# An antibody Fv against a Bdellovibrionota oxygenase ferredoxin

One loop aspartate distinguished this site: in the starting model it faced an arginine, a lysine and a like-charged glutamate, drawn from both antibody chains. It belonged to the ferredoxin subunit of a non-heme iron oxygenase from Bdellovibrionota. All structures and binding effects described here were computed, and none is an experimental finding.

Target sequence: MEYKVARVDQVEPGSCLAVNAGDFELVLFCHADGSYSALEDCCSHADVQLSLGTFENGEIECVAHGARFDARTGKALCMPAVKAVASYQVKIVDQDIFIVLPN

Starting Fv: VH: EVKLLESGGGLVQPGGSQKLSCAASGFPFGYFHMSWVRQAPGKGLEWIGEIRSYGSDTNYTPSLKDKFIISRDNAKNTLYLQMSKVRSEDTALYYCARRLYGSPKYWGQGTTLTVSS VL: DIVMTQAAFSNPVTLGTSASISCRSSKSVSPGNIYSLLYWYLQKPGQSPQLLIYQYSNRASGVPDRFSSSGSGTDFTLRISRVEAEDVGVYYCAQKYLTLLTFGGGTKLEIK

Predicted complex (target, then binder):
């Protein structure tokens, strides 16, 4: 299923935005090159929103314990977090940003 | 529609062990964090703990940490609660819940565990 | 450990008037605090609990706007305007602090 979560003018390059798609709590990233990615908005190491952390150089750092994740893949990048965060496909149609979710 | 069905309750003797199950359907189970909450007869709600969608990270109410083990099988869409050394105060209705916004949102109808000698 | 304190019974109310249910936390809760969040639940007679308010003041889907939450620090109130017969039940506050969720003891709403 595809959900419209934002317009392109709602998130600037180098920033991220917390979005909801049905019951999915997600964070949408707009990378410096203008491309987009989306992750589950919940740190796998601590139970806080990733969208509240620091997004730099394609990485999101959780505010709680400094766990870092690849903002495109959700892969954990430092110890002790070894569990990835779920990632989701992003589609752009005109000025609308959609996230592809499992049925 | 989200459906959660608890089972495995019944009568257990003090000191025994019991494993409760929760069958989930109507949503992609492996993408959602799950919780157990219990309610003793005539009493309030008590959060037992939760397990993340990936099935390895659990959190528990501190007083229950070494007594209960929460696990899940994402291939079977099933959440589990393993209880050991049960006592009379563990008599309760046990709810399975799916988490949303950081707390239980969708609840099953519960399964009753009765601990008596 | 966090303790959430509620009176066991509300002040009785007449149908169609407003009711207030109080909750006190031993751990401060505030709207900007990402580590500590407040929730309200209703358990109607014979039913499973239902989420009313999440993360301080957000109404869960399907919850009427006559339910609202207010307060800060350690003292919180759920307000129910225009109380209906179907609002009867036990109301629980809960606090999420980091990964720990703690329920209050519950307050039974009474109708005159």
């Amino acid at each position: 299923m595809e959900y419209k979560v934002a317009r392109v003018d709602q998130v600037e390059p180098g920033s991220c935005l917390a979005v909801n798609a049905g019951d999915f709590e997600l964070v949408l990233f707009c990378h410096a090159d203008g491309s987009y990615s989306a992750l589950e908005d919940c740190c796998s190491h601590a139970d806080v929103q990733l969208s509240l952390g620091t997004f730099e150089n394609g990485e999101i750092e959780c505010v709680a314990h400094g766990a870092r994740f690849d903002a495109r893949t959700g892969k954990a990048l430092c110890m002790p977090a070894v569990k990835a965060v779920a990632s989701y496909q992003v589609k752009i149609v005109d000025q609308d940003i959609f996230i592809v979710l499992p049925n | 529609e989200v459906k959660l069905l608890e089972s495995g309750g019944g009568l257990v003797q003090p000191g025994g062990s019991q494993k409760l199950s929760c069958a989930a359907s109507g949503f992609p189970f492996g993408y959602f964090h799950m919780s157990w909450v219990r309610q003793a007869p005539g009493k309030g709600l008590e959060w037992i703990g939760e397990i993340r969608s990936y099935g390895s990270d659990t959190n528990y109410t501190p007083s229950l940490k070494d007594k209960f083990i929460i696990s899940r099988d994402n291939a079977k869409n099933t959440l589990y609660l393993q209880m050991s050394k049960v006592r009379s105060e563990d008599t309760a209705l046990y709810y399975c819940a799916r988490r949303l916004y950081g707390s239980p949102k969708y609840w099953g109808q519960g399964t009753t565990l009765t601990v008596s000698s | 450990d966090i303790v959430m304190t509620q009176a066991a019974f509300s002040n009785p109310v007449t149908l169609g008037t407003s009711a207030s249910i109080s909750c006190r936390s031993s751990k401060s809760v505030s709207p900007g605090n990402i580590y500590s969040l407040l929730y309200w639940y209703l358990q109607k007679p014979g039913q499973s609990p239902q989420l009313l308010i999440y993360q301080y003041s957000n109404r869960a889907s399907g919850v009427p706007d006559r339910f609202s939450s207010s307060g800060s620090g350690t003292d919180f109130t759920l307000r129910i305007s225009r109380v209906e017969a179907e609002d009867v039940g036990v109301y629980y506050c809960a606090q999420k602090y980091l990964t720990l969720l703690t329920f209050g003891g519950g307050t039974k709403l009474e109708i005159k």

Numbering runs sequentially along each chain. Binder residues carry a VH or VL label, and unlabelled residues are the target's.

The aspartate, Asp47, formed salt bridges with VH Arg99 and VL Lys96 and lay near VH Glu50. A second acidic patch, Asp23 and Glu25, met CDR-H3. CDR-H1 rested on Phe24, Tyr88 and Pro102, and CDR-L1 on Leu52, Val63 and Ala64.

## Glu25 and the surrounding loops

The first variant was VH Y101F, at a CDR-H3 tyrosine whose backbone hydrogen-bonded to Glu25. It ranked better than the start and was carried forward. Phenylalanine kept the backbone bond and also packed against Glu25, suggesting that a plain ring suited the glutamate's methylene groups.

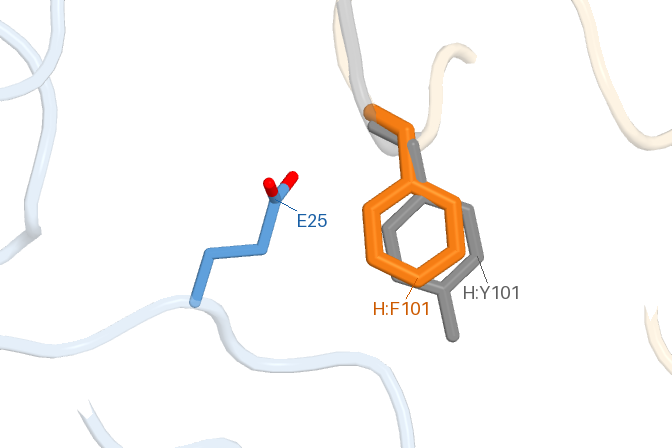
VH Y101F beside Glu25, with the old side chain gray, the new one orange and the target's residues blue. Only one of the repeated predictions is pictured each time, with dashes for its possible hydrogen bonds; a bond that most other predictions lack is treated as absent in the text.

VH R52E was paired with VL T99V. The arginine had rested on Ser44, and the threonine had grazed Asp47. The variant ranked far worse than the best design so far and could not be placed reliably on the target. Another carboxylate near Glu40 and Asp47 was plausibly repelled, though the valine was not tested separately.

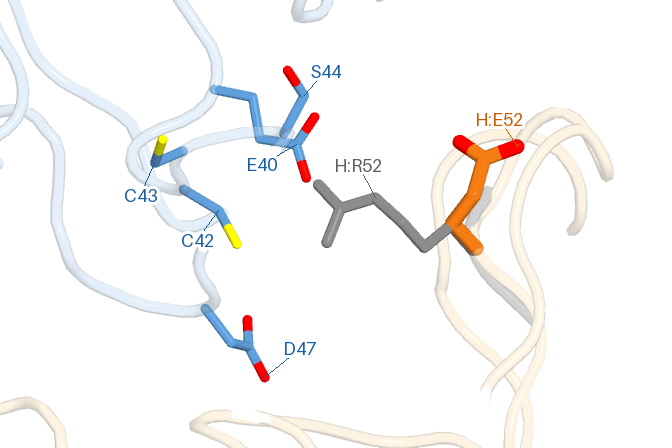
VH R52E overlaid on the earlier pose, with Glu40, Cys42, Cys43, Ser44 and Asp47.

VH P28V, VH L100A and VL Y35I came together. The proline had touched Phe24, Pro102 and Asn103, the leucine Asp23 and Glu25, and the tyrosine Ala64. The predicted effect was strongly negative, with no dependable binding geometry. Packing may have loosened in several loops at once.

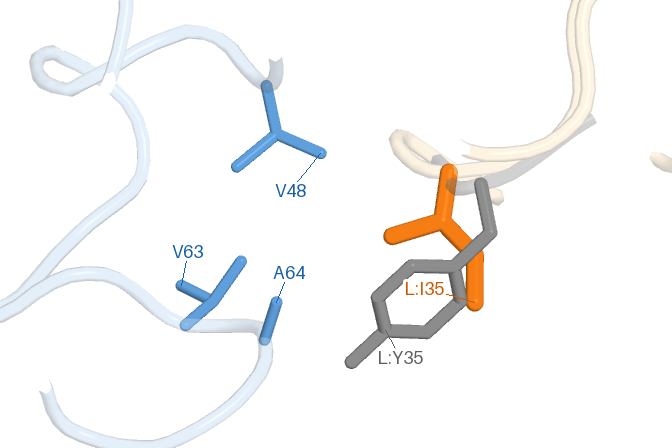
VL Y35I with Val48, Val63 and Ala64.

## Asp47 and the VH contacts on either side

VH Y31F removed the hydroxyl from a ring lying against Phe24, Tyr88 and Pro102, while VH R99N replaced a salt-bridge partner of Asp47. This was a far poorer predicted binder, and its position was uncertain. Losing the charge seemed the likelier cause, since the other substitution preserved the ring.

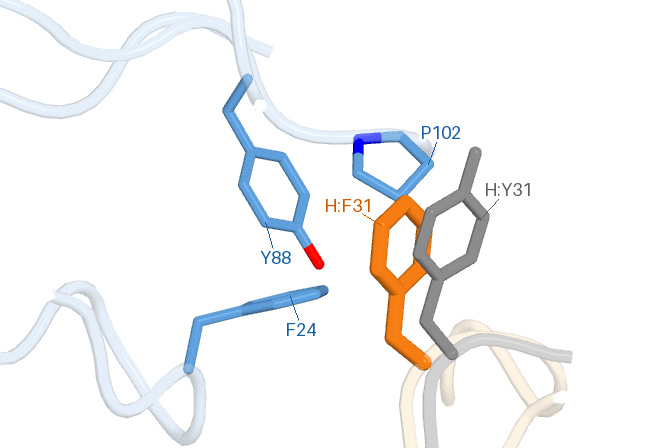
VH Y31F overlaid on the earlier pose, with Phe24, Tyr88 and Pro102.

The next variant combined VH Y54E, R99Q and F101W, changing residues that had contacted Ala86, Asp47 and Glu25, respectively. It ranked far worse, and no convincing complex emerged. Glutamine could not form the salt bridge, but the added acid or the bulkier ring might also have interfered.

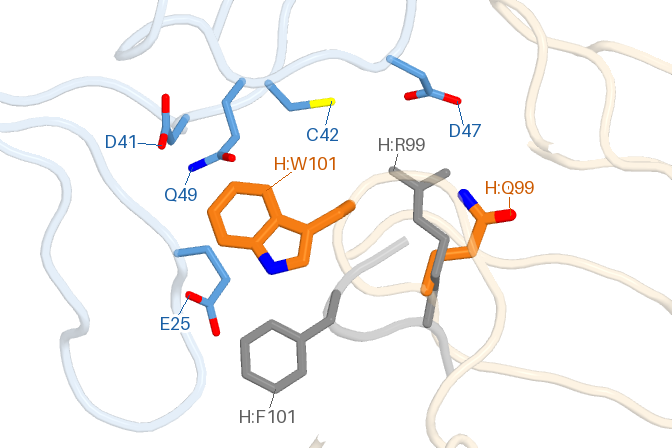
VH F101W and R99Q with Glu25, Asp41, Cys42, Asp47 and Gln49.

VH S56D replaced a serine hydrogen-bonded to Lys83, and VH R99V again altered the arginine paired with Asp47. The modelled interaction got much weaker, leaving the docking unresolved. An aspartate might have complemented Lys83, but any such benefit apparently could not offset losing the arginine.

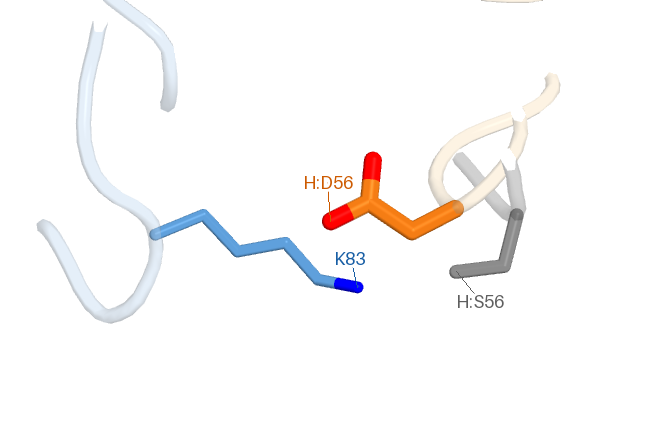
VH S56D overlaid on the earlier pose, with Lys83.

VH D57Y was tried with VL Y35R and L98I. The aspartate had packed and formed a salt bridge with Lys83, the tyrosine had lain on Ala64, and the leucine had brushed Asp47. Far inferior by the score, this variant had no trustworthy pose. Breaking the ion pair and putting a charge against a nonpolar patch were both possible causes.

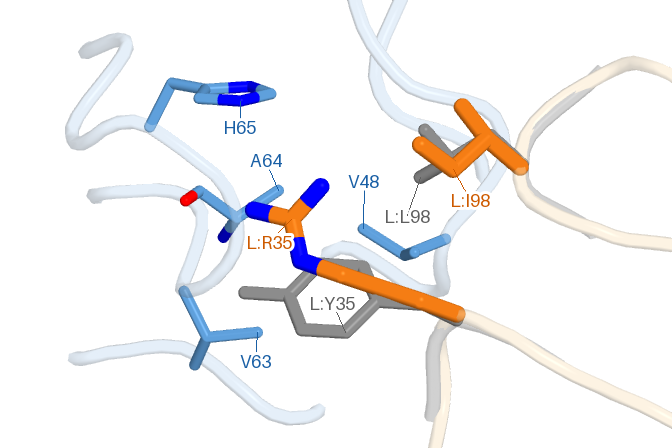
VL Y35R and L98I with Val48, Val63, Ala64 and His65.

VH L100K alone exchanged the leucine lying across Asp23 and Glu25 for a cation. The variant ranked far worse and found no well-defined placement. Despite the neighbouring acids, this position seemed to need nonpolar packing more than a complementary charge.

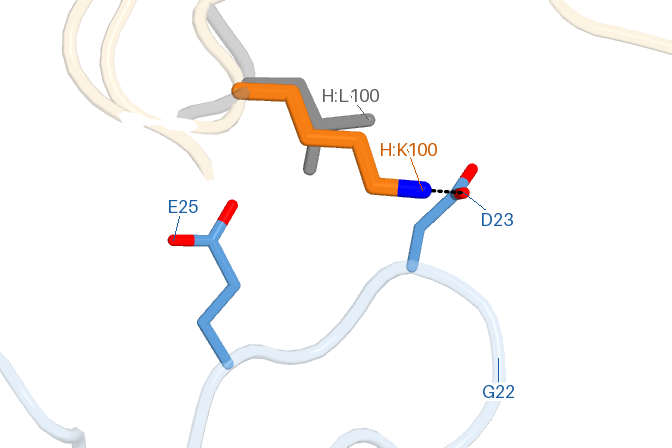
VH L100K with Gly22, Asp23 and Glu25.

VH R99K and VL T99N changed, respectively, a salt bridge and a glancing contact with Asp47. The predicted effect was negative. Yet VH Lys99 kept the bridge, VL Asn99 hydrogen-bonded to the Asp47 backbone, and VL Lys96 gained packing there. These contacts did not explain the decline. Unlike the variants with a neutral residue at VH 99, this one retained a defined pose, consistent with a need for positive charge.

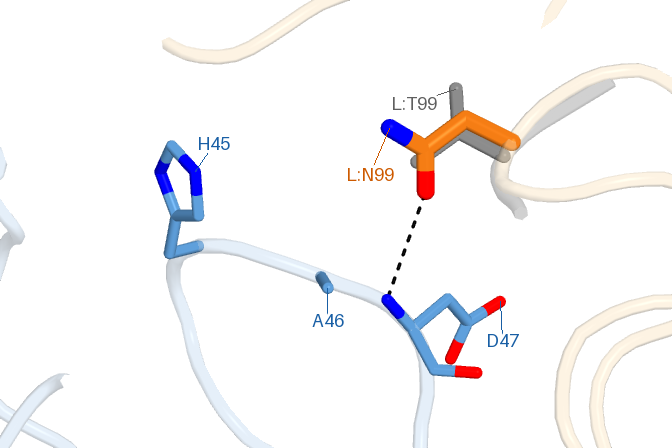
VL T99N with His45, Ala46 and Asp47.

## CDR-L1 and the Asp23 patch

VL Y35L alone replaced the tyrosine resting on Ala64. It ranked about the same and was not kept. Leucine covered Ala64 too, so a ring appeared unnecessary, although elsewhere VH Tyr106 lost its packing against Asp23.

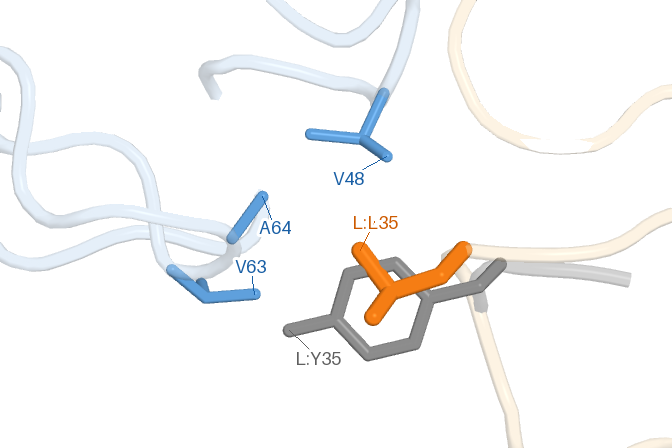
VL Y35L with Val48, Val63 and Ala64.

VL I34P and T99A changed an isoleucine packed on Leu52 and Val63 and the threonine at the edge of Asp47. The modelled interaction got stronger, and this became the best design so far. Proline only lightly touched Val48, Leu52 and Val63, whereas alanine packed against Asp47. VL Lys96 added a hydrogen bond to the Asp47 backbone, and VH Arg52 a salt bridge to Glu40. The smaller alanine may have allowed a closer approach, or proline may have steadied its loop.

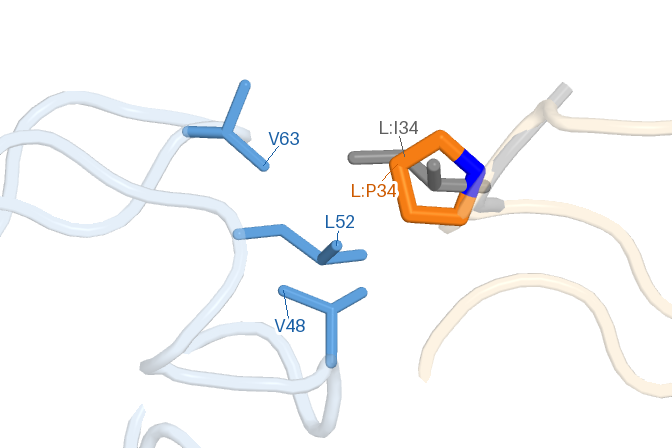
VL I34P with Val48, Leu52 and Val63.

VH Y106P replaced a tyrosine that both hydrogen-bonded to Asp23 and packed against it. The result was a far poorer predicted binder. Proline made no lasting contact with the target, and VH Leu100 lost its packing on Glu25. Beyond removing the hydrogen-bond donor, the substitution probably disturbed the shape of CDR-H3.

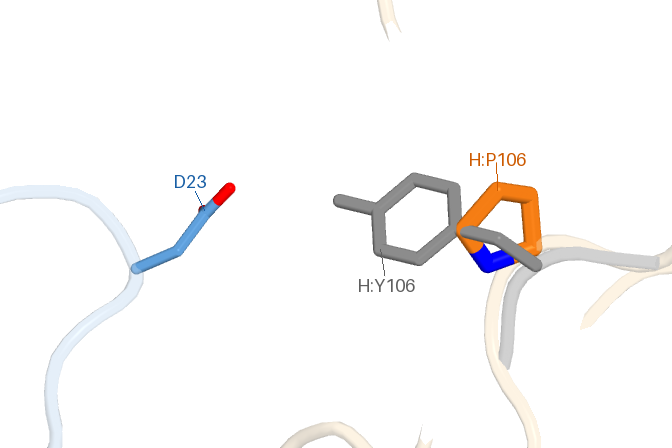
VH Y106P with Asp23.

## The Phe24 and Val63 surfaces

VH F32R altered a ring packed on Asp23 and Phe24. It came with VL Y35F, at a tyrosine that now hydrogen-bonded to the Val63 backbone besides touching Ala64. The pair ranked far worse, without a credible bound arrangement. Since leucine had been tolerated at VL 35, losing the VH ring was the more likely problem.

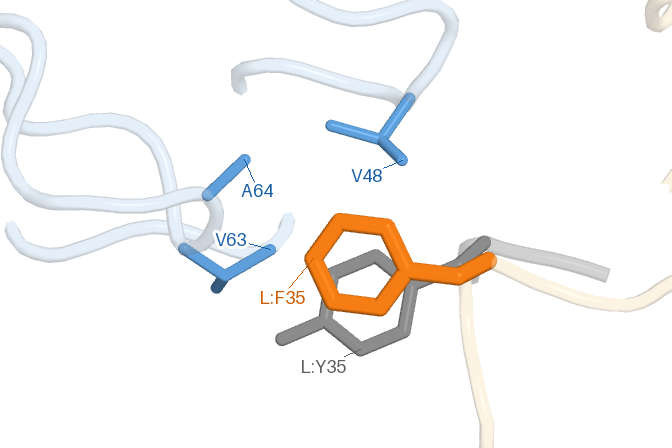
VL Y35F with Val48, Val63 and Ala64.

VH F32L changed the same ring, while VL K96Y replaced the lysine holding Asp47 by a salt bridge and a bond to its backbone. The predicted effect was severely negative, and the pose was undetermined. Leucine offered no flat face to Phe24 and tyrosine no charge to Asp47; either loss could have been responsible.

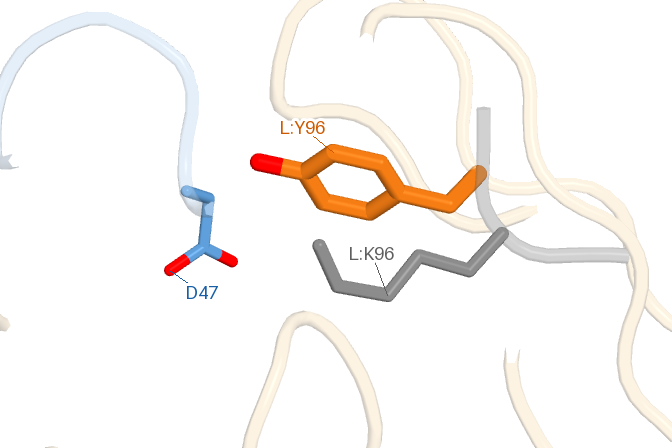
VL K96Y with Asp47.

VH T58V and VL V29A, both at positions without persistent target contacts, were combined with VL Y35L, at the tyrosine touching Val63 and Ala64. This variant was far superior by the score, and all three substitutions were kept. VH Val58 and VL Ala29 still made no stable contact. VL Leu35 packed on Ala64 without the hydrogen bond to Val63, and VH Arg52 gained one to the Ala84 backbone. VL Y35L alone had been neutral in an earlier background, so indirect changes in loop shape may have contributed, but no single substitution could be credited.

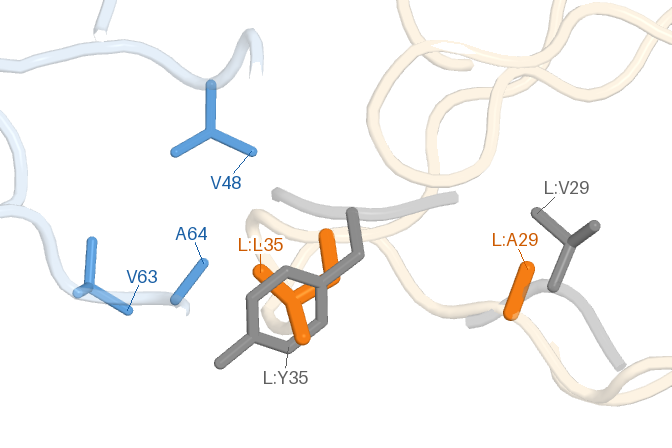
VL Y35L and V29A with Val48, Val63 and Ala64.

VH Y31V, VH D57Y and VL P34I were then combined. The tyrosine had covered Phe24, Tyr88 and Pro102, the aspartate had packed on Lys83, and the proline on Leu52 and Val63. The variant ranked far worse and could not be docked with confidence. Isoleucine had been accommodated at VL 34 before, which pointed tentatively to the VH substitutions.

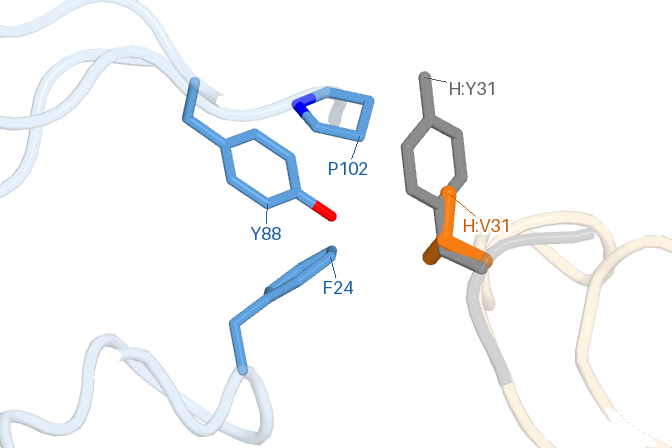
VH Y31V overlaid on the earlier pose, with Phe24, Tyr88 and Pro102.

## The whole interface

The best design overall carried VH T58V and Y101F with VL V29A, I34P, Y35L and T99A. It ranked far better than the start, and its interface was predicted with confidence.

Final Fv: VH: EVKLLESGGGLVQPGGSQKLSCAASGFPFGYFHMSWVRQAPGKGLEWIGEIRSYGSDVNYTPSLKDKFIISRDNAKNTLYLQMSKVRSEDTALYYCARRLFGSPKYWGQGTTLTVSS VL: DIVMTQAAFSNPVTLGTSASISCRSSKSASPGNPLSLLYWYLQKPGQSPQLLIYQYSNRASGVPDRFSSSGSGTDFTLRISRVEAEDVGVYYCAQKYLALLTFGGGTKLEIK

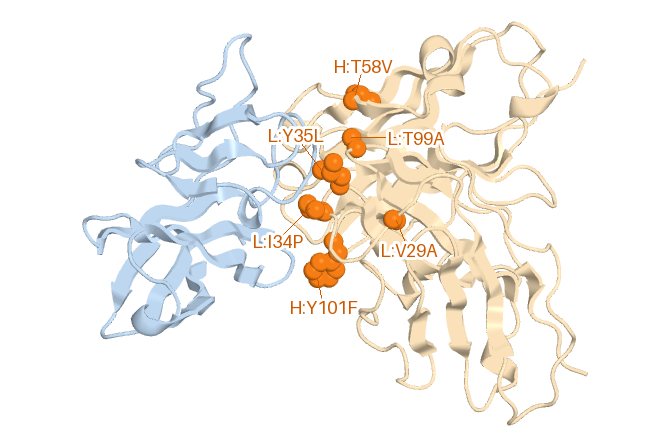
The final complex, with the target pale blue, the binder pale orange and side chains that differ from the start as orange spheres.

The predictions favored cations at VH 99 and VL 96 around Asp47, with a small alanine at VL 99. At Asp23 and Glu25 they favored packing as well as polar bonds: VH Arg98 supplied a salt bridge, Tyr106 a hydrogen bond, and Leu100 and Phe101 nonpolar surface. The leading design also kept VH Pro28, Tyr31 and Phe32 around Phe24, VH Arg52 by Ser44 and Ala84, and VH Asp57 by Lys83. Nonpolar VL Pro34 and Leu35 covered Leu52, Val63 and Ala64.

The clearest things to avoid, each tested alone, were lysine at VH 100 and proline at VH 106. On the less certain evidence of combined substitutions, the predictions also disfavored neutralizing the partners of Asp47, placing an acid at VH 52 or a tyrosine at VH 57, and removing the CDR-H1 rings.